Researcher: The target is a DUF1653 domain-containing protein from Candidatus Woesebacteria: MDHSTKKLDQQIAQAIQKVDIGGVYYHYKNSEKFYVVESVGFLEATEEVCVVYRALYDKGIVWVRTLENFIEKIGDTSRFVKVS

The starting nanobody, numbered sequentially, is: EVQLVESGGGLVQAGGFLRLSCELRGSISSNGLDAWFRQAPGKEREFVAGMRDGTTFSEFVKGRFTISRDNAKSTVYLQMSSLKPEDTAIYFCARIGLRRRGGFVTTYWYWGRGTQVTVSS

Modelled complex:
Amino acid sequence: MDHSTKKLDQQIAQAIQKVDIGGVYYHYKNSEKFYVVESVGFLEATEEVCVVYRALYDKGIVWVRTLENFIEKIGDTSRFVKVS
Amino acid sequence: EVQLVESGGGLVQAGGFLRLSCELRGSISSNGLDAWFRQAPGKEREFVAGMRDGTTFSEFVKGRFTISRDNAKSTVYLQMSSLKPEDTAIYFCARIGLRRRGGFVTTYWYWGRGTQVTVSS
């Protein structure tokens, strides 16, 4: 499939307004474990925007979630809560 | 080139204090994370404290270590108090830089070479 760079650029621009690249977050279930968002990108098969983030603890595992899942509201909080 | 240079490590008695410094040599155009990590012999490197946009946060050392920054000197500090033998490690400063190109944003990690902190009982 041919992917329009203009549409993908617009999706990235929108994503960085919703998630802070370089920002530090914790998962709502454990506020003592931190992650840094390192980039956003696309899942090629679906063109879903994904957030790439790294644990600051243990081995520093890199994790990936779709943007929608990363920013999802869980009751009165967000799945990932920005510290800074 | 970009270089992070740590200083201020050394030998200290348990219960004592130290202030580590991390000077940025070069230029990083970003408001990314300033951080301290540590690595004890035989263990994995672990996050100690960070600072971004004036907000500070830490893990395992809440209340004992304080990170701060002097923008005029391009220097980040780690004030360590109530030191314990378990704090013995090589302390590394790190910094995330951001690069923006054509609407895309990427991150880069910069690491210092480390400074030894040894806490004797």
């Amino acid at each position: 499939m041919d992917h329009s760079t203009k549409k993908l650029d617009q999706q990235i621009a929108q994503a960085i307004q919703k998630v802070d690249i370089g920002g530090v977050y914790y998962h709502y279930k454990n506020s003592e474990k931190f992650y840094v968002v390192e980039s956003v990108g696309f899942l090629e098969a679906t063109e879903e925007v994904c957030v790439v983030y790294r644990a600051l603890y243990d081995k520093g595992i890199v994790w990936v979630r779709t943007l929608e899942n990363f920013i999802e509201k869980i009751g009165d909080t967000s799945r990932f809560v920005k510290v800074s | 080139e970009v270089q992070l240079v740590e200083s201020g490590g050394g030998l200290v008695q348990a219960g004592g204090f130290l202030r580590l410094s991390c000077e940025l040599r070069g230029s990083i155009s970003s408001n990314g994370l300033d951080a301290w990590f540590r690595q004890a012999p035989g263990k994995e490197r672990e996050f100690v404290a960070g600072m971004r946009d004036g907000t500070t946060f830490s893990e395992f050392v809440k209340g004992r270590f304080t990170i701060s920054r002097d923008n005029a000197k391009s220097t980040v500090y780690l004030q360590m108090s109530s030191l314990k033998p378990e704090d013995t490690a090589i302390y590394f400063c790190a910094r995330i830089g951001l690069r923006r190109r054509g609407g895309f944003v990427t991150t880069y990690w910069y690491w210092g070479r480390g400074t030894q902190v040894t806490v004797s009982s």

What is the site like?

Modeller: The target offers strands bearing Val24, Val36 and Val83, a helix bearing Ala13 and Ile16, and charged residues including Asp20 and Glu38. Every structure and outcome here is computed, and nothing is measured.

Researcher: Each step mutates the template, the best nanobody so far. Would Thr56Val, Gly97Asp and Gly103Tyr strengthen its grip?

Modeller: Yes, predicted binding strengthens, and all three enter the template. Neither Thr56 nor Gly103 made much contact. Val56 in CDR2 now rests against target Val24, Phe34 and Val83, and Tyr103 in CDR3 against Asp9, Ile12 and Ala13. Asp97 finds no partner, so added hydrophobic burial is the likely reason.

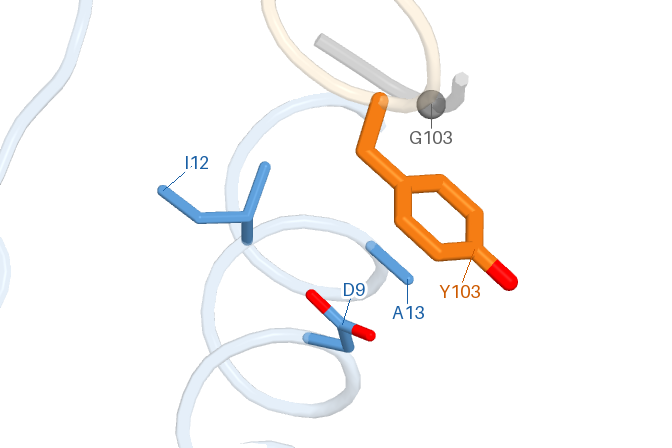
Gly103Tyr beside target Asp9, Ile12 and Ala13, with old side chains gray, new ones orange and target residues blue. Dashes in these pictures mark polar contacts in a single prediction; a bond that most other predictions lack is treated as absent in the text.

Researcher: Do Arg52Glu, Asp53Arg and Thr55Asn in CDR2 sacrifice strength?

Modeller: Yes, a great deal in the prediction. Arg52 and Asp53 formed salt bridges with target Asp20 and Lys82 respectively. Reversing them puts like charges together, which probably outweighs Asn55 reaching target Val83.

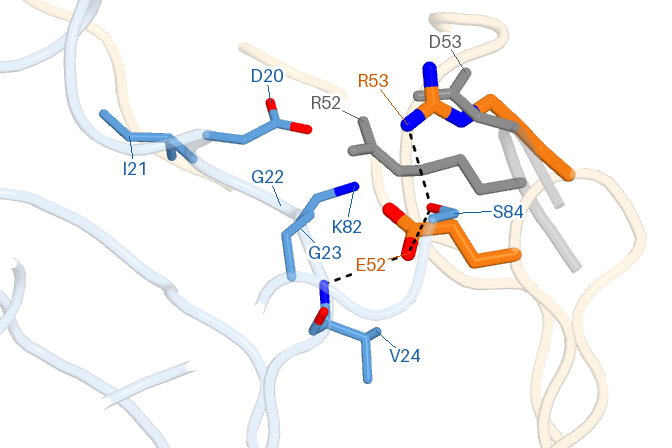
Arg52Glu and Asp53Arg near target Asp20 and Lys82.

Researcher: Will the target be bound less tightly after Arg52Tyr, Asp53Phe and Glu59Asp?

Modeller: Yes, far less tightly, as modelled. Uncharged rings cannot keep either salt bridge, although Tyr52 meets target Val24. Asp59 remains near the target's acidic Glu32, and the pose shifts.

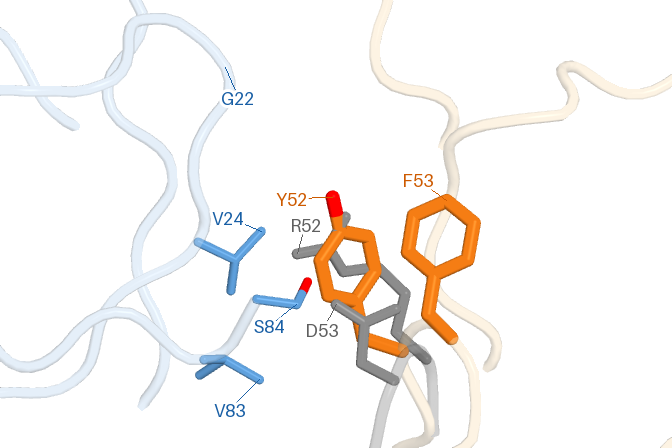
Arg52Tyr and Asp53Phe near target Val24 and Ser84, with the old binder overlaid on the new pose.

Researcher: Would Asn31Asp, Ile96Leu and Tyr108Glu strengthen the grip?

Modeller: Yes, it is predicted to strengthen, and all three join the template. Leu96 in CDR3 settles against target Val36, where the template's isoleucine had no steady contact, and binder Leu33 reaches that valine too. Leucine's shape may fit better, but the two new acids, though without partners, could also contribute.

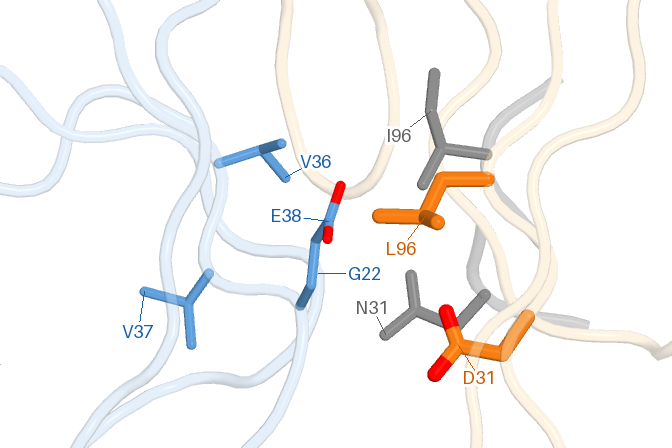
Ile96Leu and Asn31Asp, shown with target Val36 and Glu38.

Researcher: Do Val56Thr, Arg100Phe and Thr107Lys cost strength?

Modeller: Yes, the predicted loss is large. Thr56, similar to valine in size but polar, leaves target Phe34, Val83 and Ser84. Lys107 drops threonine's hydrogen bond to the target's Glu38 backbone. Phe100 gains contact with target Ile21, apparently too little compensation.

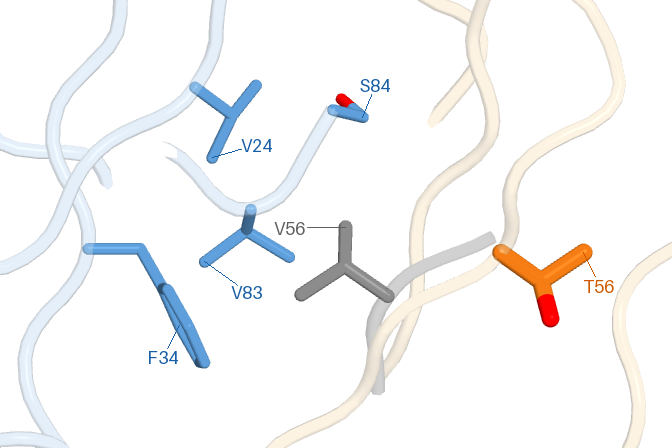
Val56Thr beside target Phe34, Val83 and Ser84.

Researcher: Is binding looser after Arg100Thr, Tyr103Lys and Val105Arg in CDR3?

Modeller: Yes, it is expected to loosen. Tyr103 covered target Ala13 and Ile16, whereas lysine only grazes Ile16. Arg105 keeps valine's contact with target Ile21, and position 100 contributed little, so the lost ring is the likeliest cause.

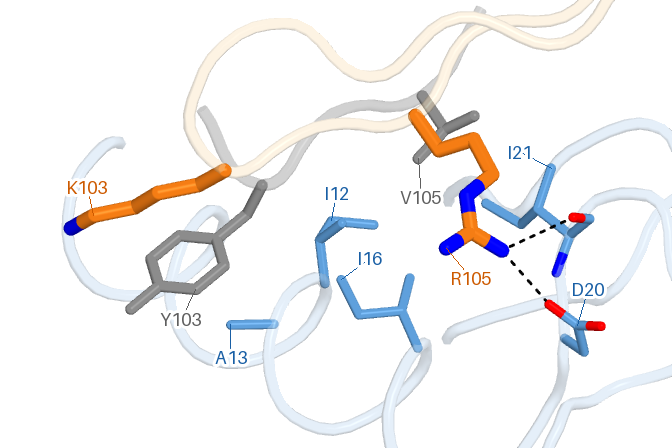
Tyr103Lys and Val105Arg near target Ala13, Ile16 and Ile21.

Researcher: Would Arg52Ser, Glu59Gln and Tyr103Phe improve the grip?

Modeller: No, the modelled grip weakens. Phe103 keeps the helix contacts and Gln59 removes a like-charge pairing with target Glu32. Serine, however, loses the salt bridge to target Asp20 and the hydrogen bond to Ile21's backbone, which may matter more.

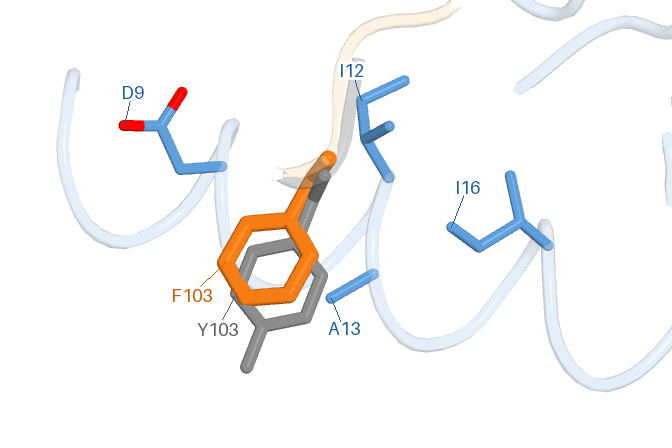
Tyr103Phe beside target Ala13 and Ile16.

Researcher: Do Glu59Tyr, Leu96Phe and Phe104Gly sacrifice strength?

Modeller: Yes, predicted strength falls. Phe96 spreads from target Val36 onto Gly22 and Glu38, Tyr59 moves to target Lys33 and Tyr57, and Gly104 gives up target Asp9. The pose shifts, perhaps to accommodate the new rings, parting binder Leu33 from target Val24.

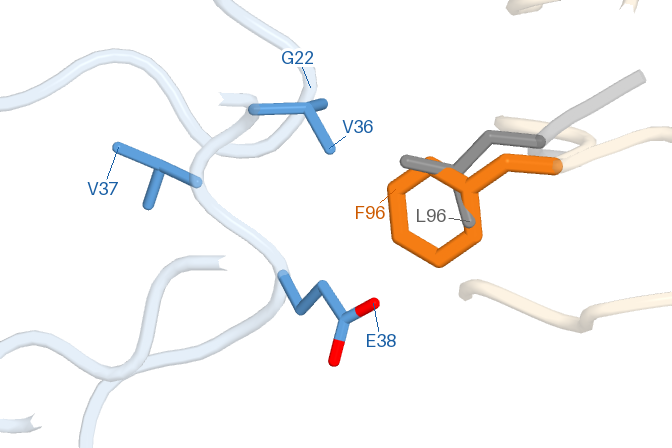
Leu96Phe beside target Gly22, Val36 and Glu38.

Researcher: Is the target held less tightly with Val56Ala, Phe104Gly and Val105Tyr?

Modeller: Yes, less tightly in the model. Ala56 retains target Phe34 and Val83 but loses Ser84, and Gly104 again leaves Asp9. Tyr105 adds target Ile16, yet binder Tyr103 loses it. The smaller residues probably bury less surface.

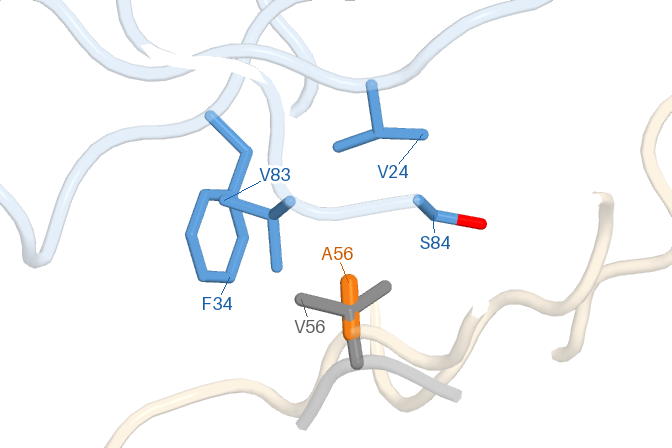
Val56Ala beside target Phe34, Val83 and Ser84.

Researcher: Would Leu33Val, Arg52Gly and Leu98Arg strengthen binding?

Modeller: No, predicted binding is much weaker. Arg98 takes over Arg52's bonds to target Asp20 and Ile21, so that salt bridge alone seems insufficient. Val33 in CDR1 falls short of target Val36, and Gly52 may leave its loop too flexible.

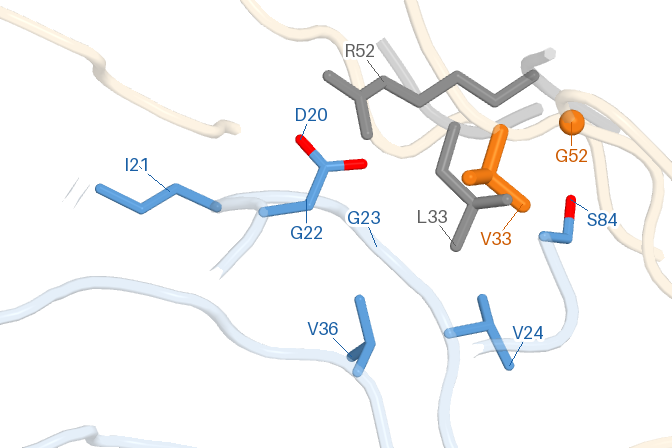
Arg52Gly and Leu33Val near target Asp20, Val24 and Val36.

Researcher: Do Arg52His, Phe57Trp and Leu98Thr give up strength?

Modeller: Yes, according to the prediction. His52 trades target Asp20 for hydrogen bonds with Ser84, while Thr98 stays on target Gly22. Trp57 covers target Val24, Phe34 and Leu56, far more than phenylalanine did, but in a shifted pose. Extra contacts need not mean a better fit.

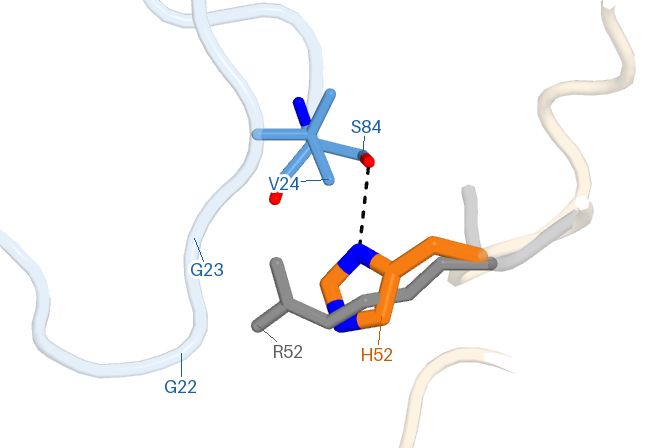
Arg52His near target Val24 and Ser84, with the old binder overlaid on the new pose.

Researcher: Will binding be less tight after Leu33Val, Leu98Ile and Tyr103Phe?

Modeller: Yes, computed binding is looser. Val33 exchanges target Val24 and Val36 for Gly22, which Ile98 still touches. Phe103 slides from target Ala13 and Ile16 to Asp9. Even conservative mutations seem able to unsettle hydrophobic contacts.

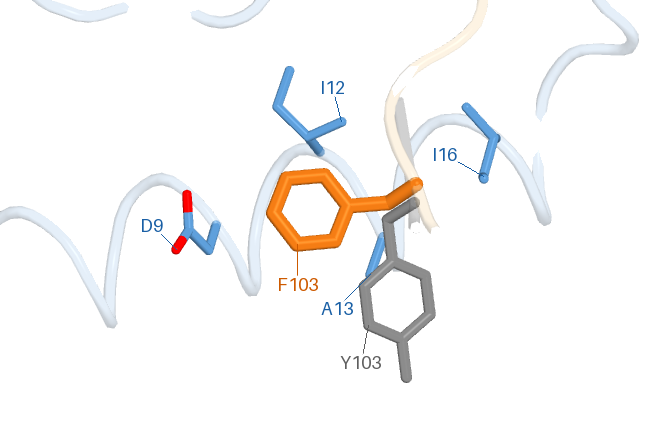
Tyr103Phe beside target Asp9, Ala13 and Ile16.

Researcher: Would Leu33Tyr, Tyr103Lys and Val105Gly strengthen the hold?

Modeller: No, the predicted hold weakens sharply. Tyr33 loses target Val36, Lys103 leaves Ala13 and Ile16 for Asp9, and Gly105 only brushes Ile21. Three hydrophobic contacts shrink together, which plausibly explains the size of the drop.

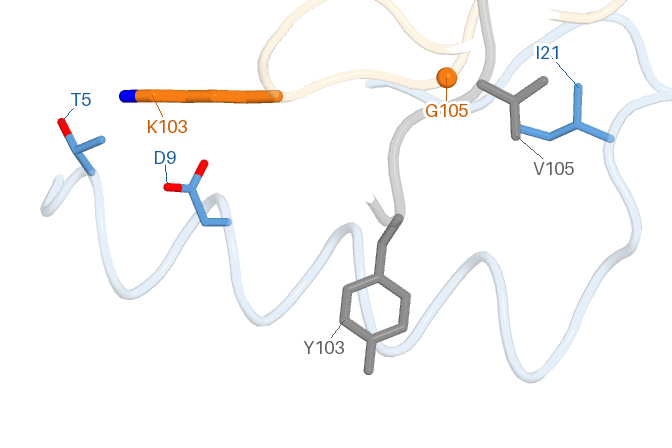
Tyr103Lys and Val105Gly near target Asp9 and Ile21, with the old binder overlaid on the new pose.

Researcher: Do Arg52Gln, Glu59Asp and Tyr103Asn sacrifice strength?

Modeller: Yes, modelled strength declines. Gln52 hydrogen-bonds to the target backbone at Gly22 and Val24 but has no charge for Asp20. Asn103 hardly reaches the helix, and as the pose shifts, Asp59 swaps one acidic target neighbour, Glu32, for another, Asp58.

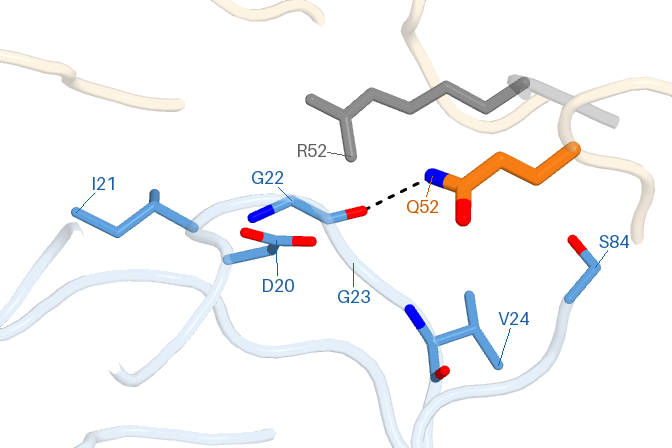
Arg52Gln near target Asp20, Gly22 and Val24.

Researcher: Is the target bound less tightly after Val56Trp, Glu59Arg and Leu98Asn?

Modeller: Yes, much less tightly in the prediction. Trp56 keeps valine's partners and adds target Val24, but Arg59 finds no partner and Asn98 nearly loses target Gly22. Binder Arg52 also loses its Ile21 and Gly22 contacts, possibly because the bulky ring displaces its loop.

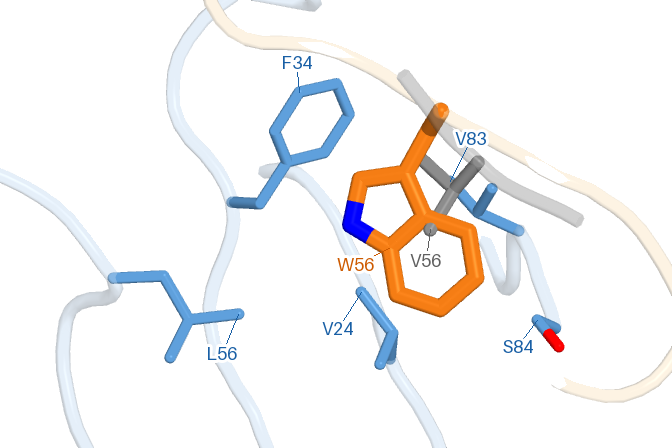
Val56Trp among target Val24, Phe34, Val83 and Ser84.

Researcher: Would Arg52His, Ser58Asp and Thr107Val tighten the grip?

Modeller: No, the expected grip is far weaker. His52 offers target Asp20 a hydrogen bond in place of a salt bridge, and Val107 lacks the hydroxyl for the target's Glu38 backbone. Binder Asp58 has no steady contact, and Val56 leaves target Phe34 and Val83. These losses probably add up.

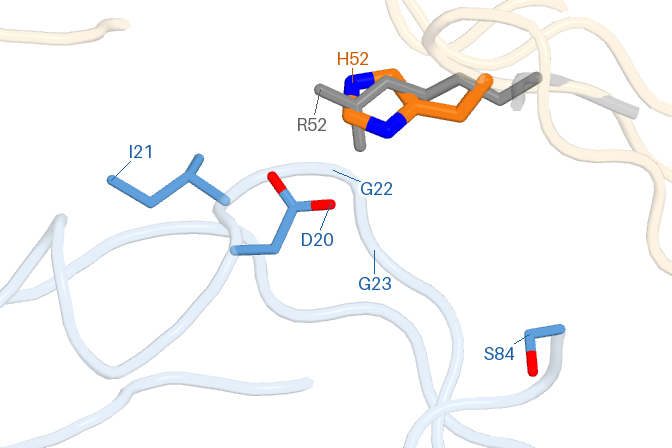
Arg52His near target Asp20 and Gly22.

Researcher: Do Arg52Pro, Thr55Asp and Val56His cost strength?

Modeller: Yes, heavily, as computed. Pro52 cannot pair with target Asp20, His56 loses valine's contacts with target Phe34, Val83 and Ser84, and Asp55 stays peripheral. CDR2 appears to lose both its charged and its hydrophobic anchor.

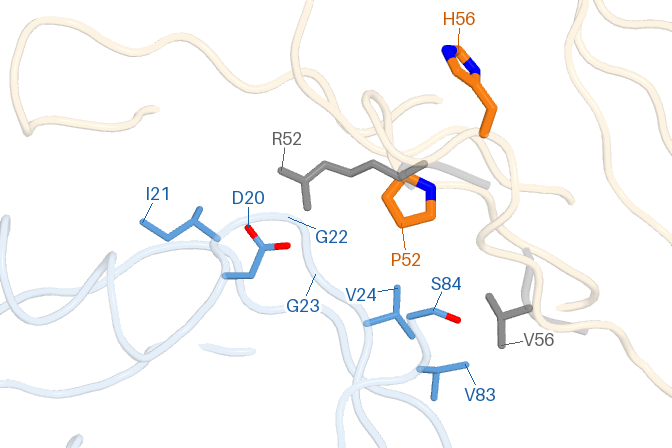
Arg52Pro and Val56His near target Asp20, Val83 and Ser84.

Researcher: Which design is best overall?

Modeller: The template from the fourth step, carrying Asn31Asp, Thr56Val, Ile96Leu, Gly97Asp, Gly103Tyr and Tyr108Glu. It is predicted to bind far better than the start, with a confidently modelled interface: EVQLVESGGGLVQAGGFLRLSCELRGSISSDGLDAWFRQAPGKEREFVAGMRDGTVFSEFVKGRFTISRDNAKSTVYLQMSSLKPEDTAIYFCARLDLRRRGYFVTTEWYWGRGTQVTVSS

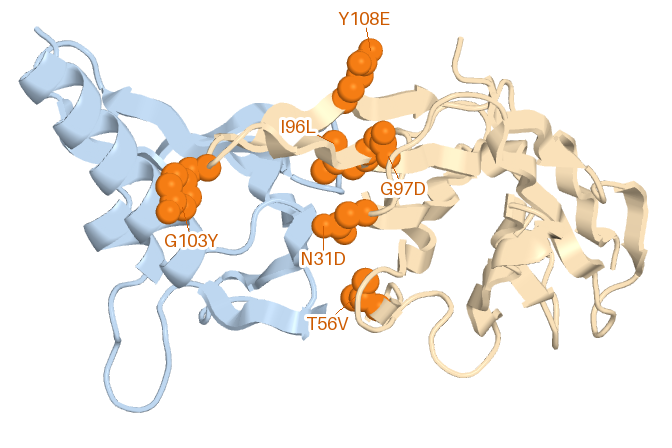
The final complex, with the target pale blue, the binder pale orange and side chains differing from the start as orange spheres.

Researcher: What does this target want from a binder?

Modeller: Mutations came in groups, so individual roles are inferred. The predictions favor aliphatic side chains on the target's strands: Val56 on Phe34 and Val83, Leu33 on Val24 and Val36, and Leu96 on Val36. They also favor tyrosine at 103 on the target helix, with Val105 on Ile21.

The favored polar anchors are Arg52, paired with target Asp20, and Thr107 and Trp109, hydrogen-bonded to target Glu38. Every step replacing Arg52 fares worse, as does every replacement of Val56, whether smaller, larger or polar. The predictions also argue against small or charged residues at 103, losing the hydroxyl at 107, and gaining contacts at the price of shifting the pose.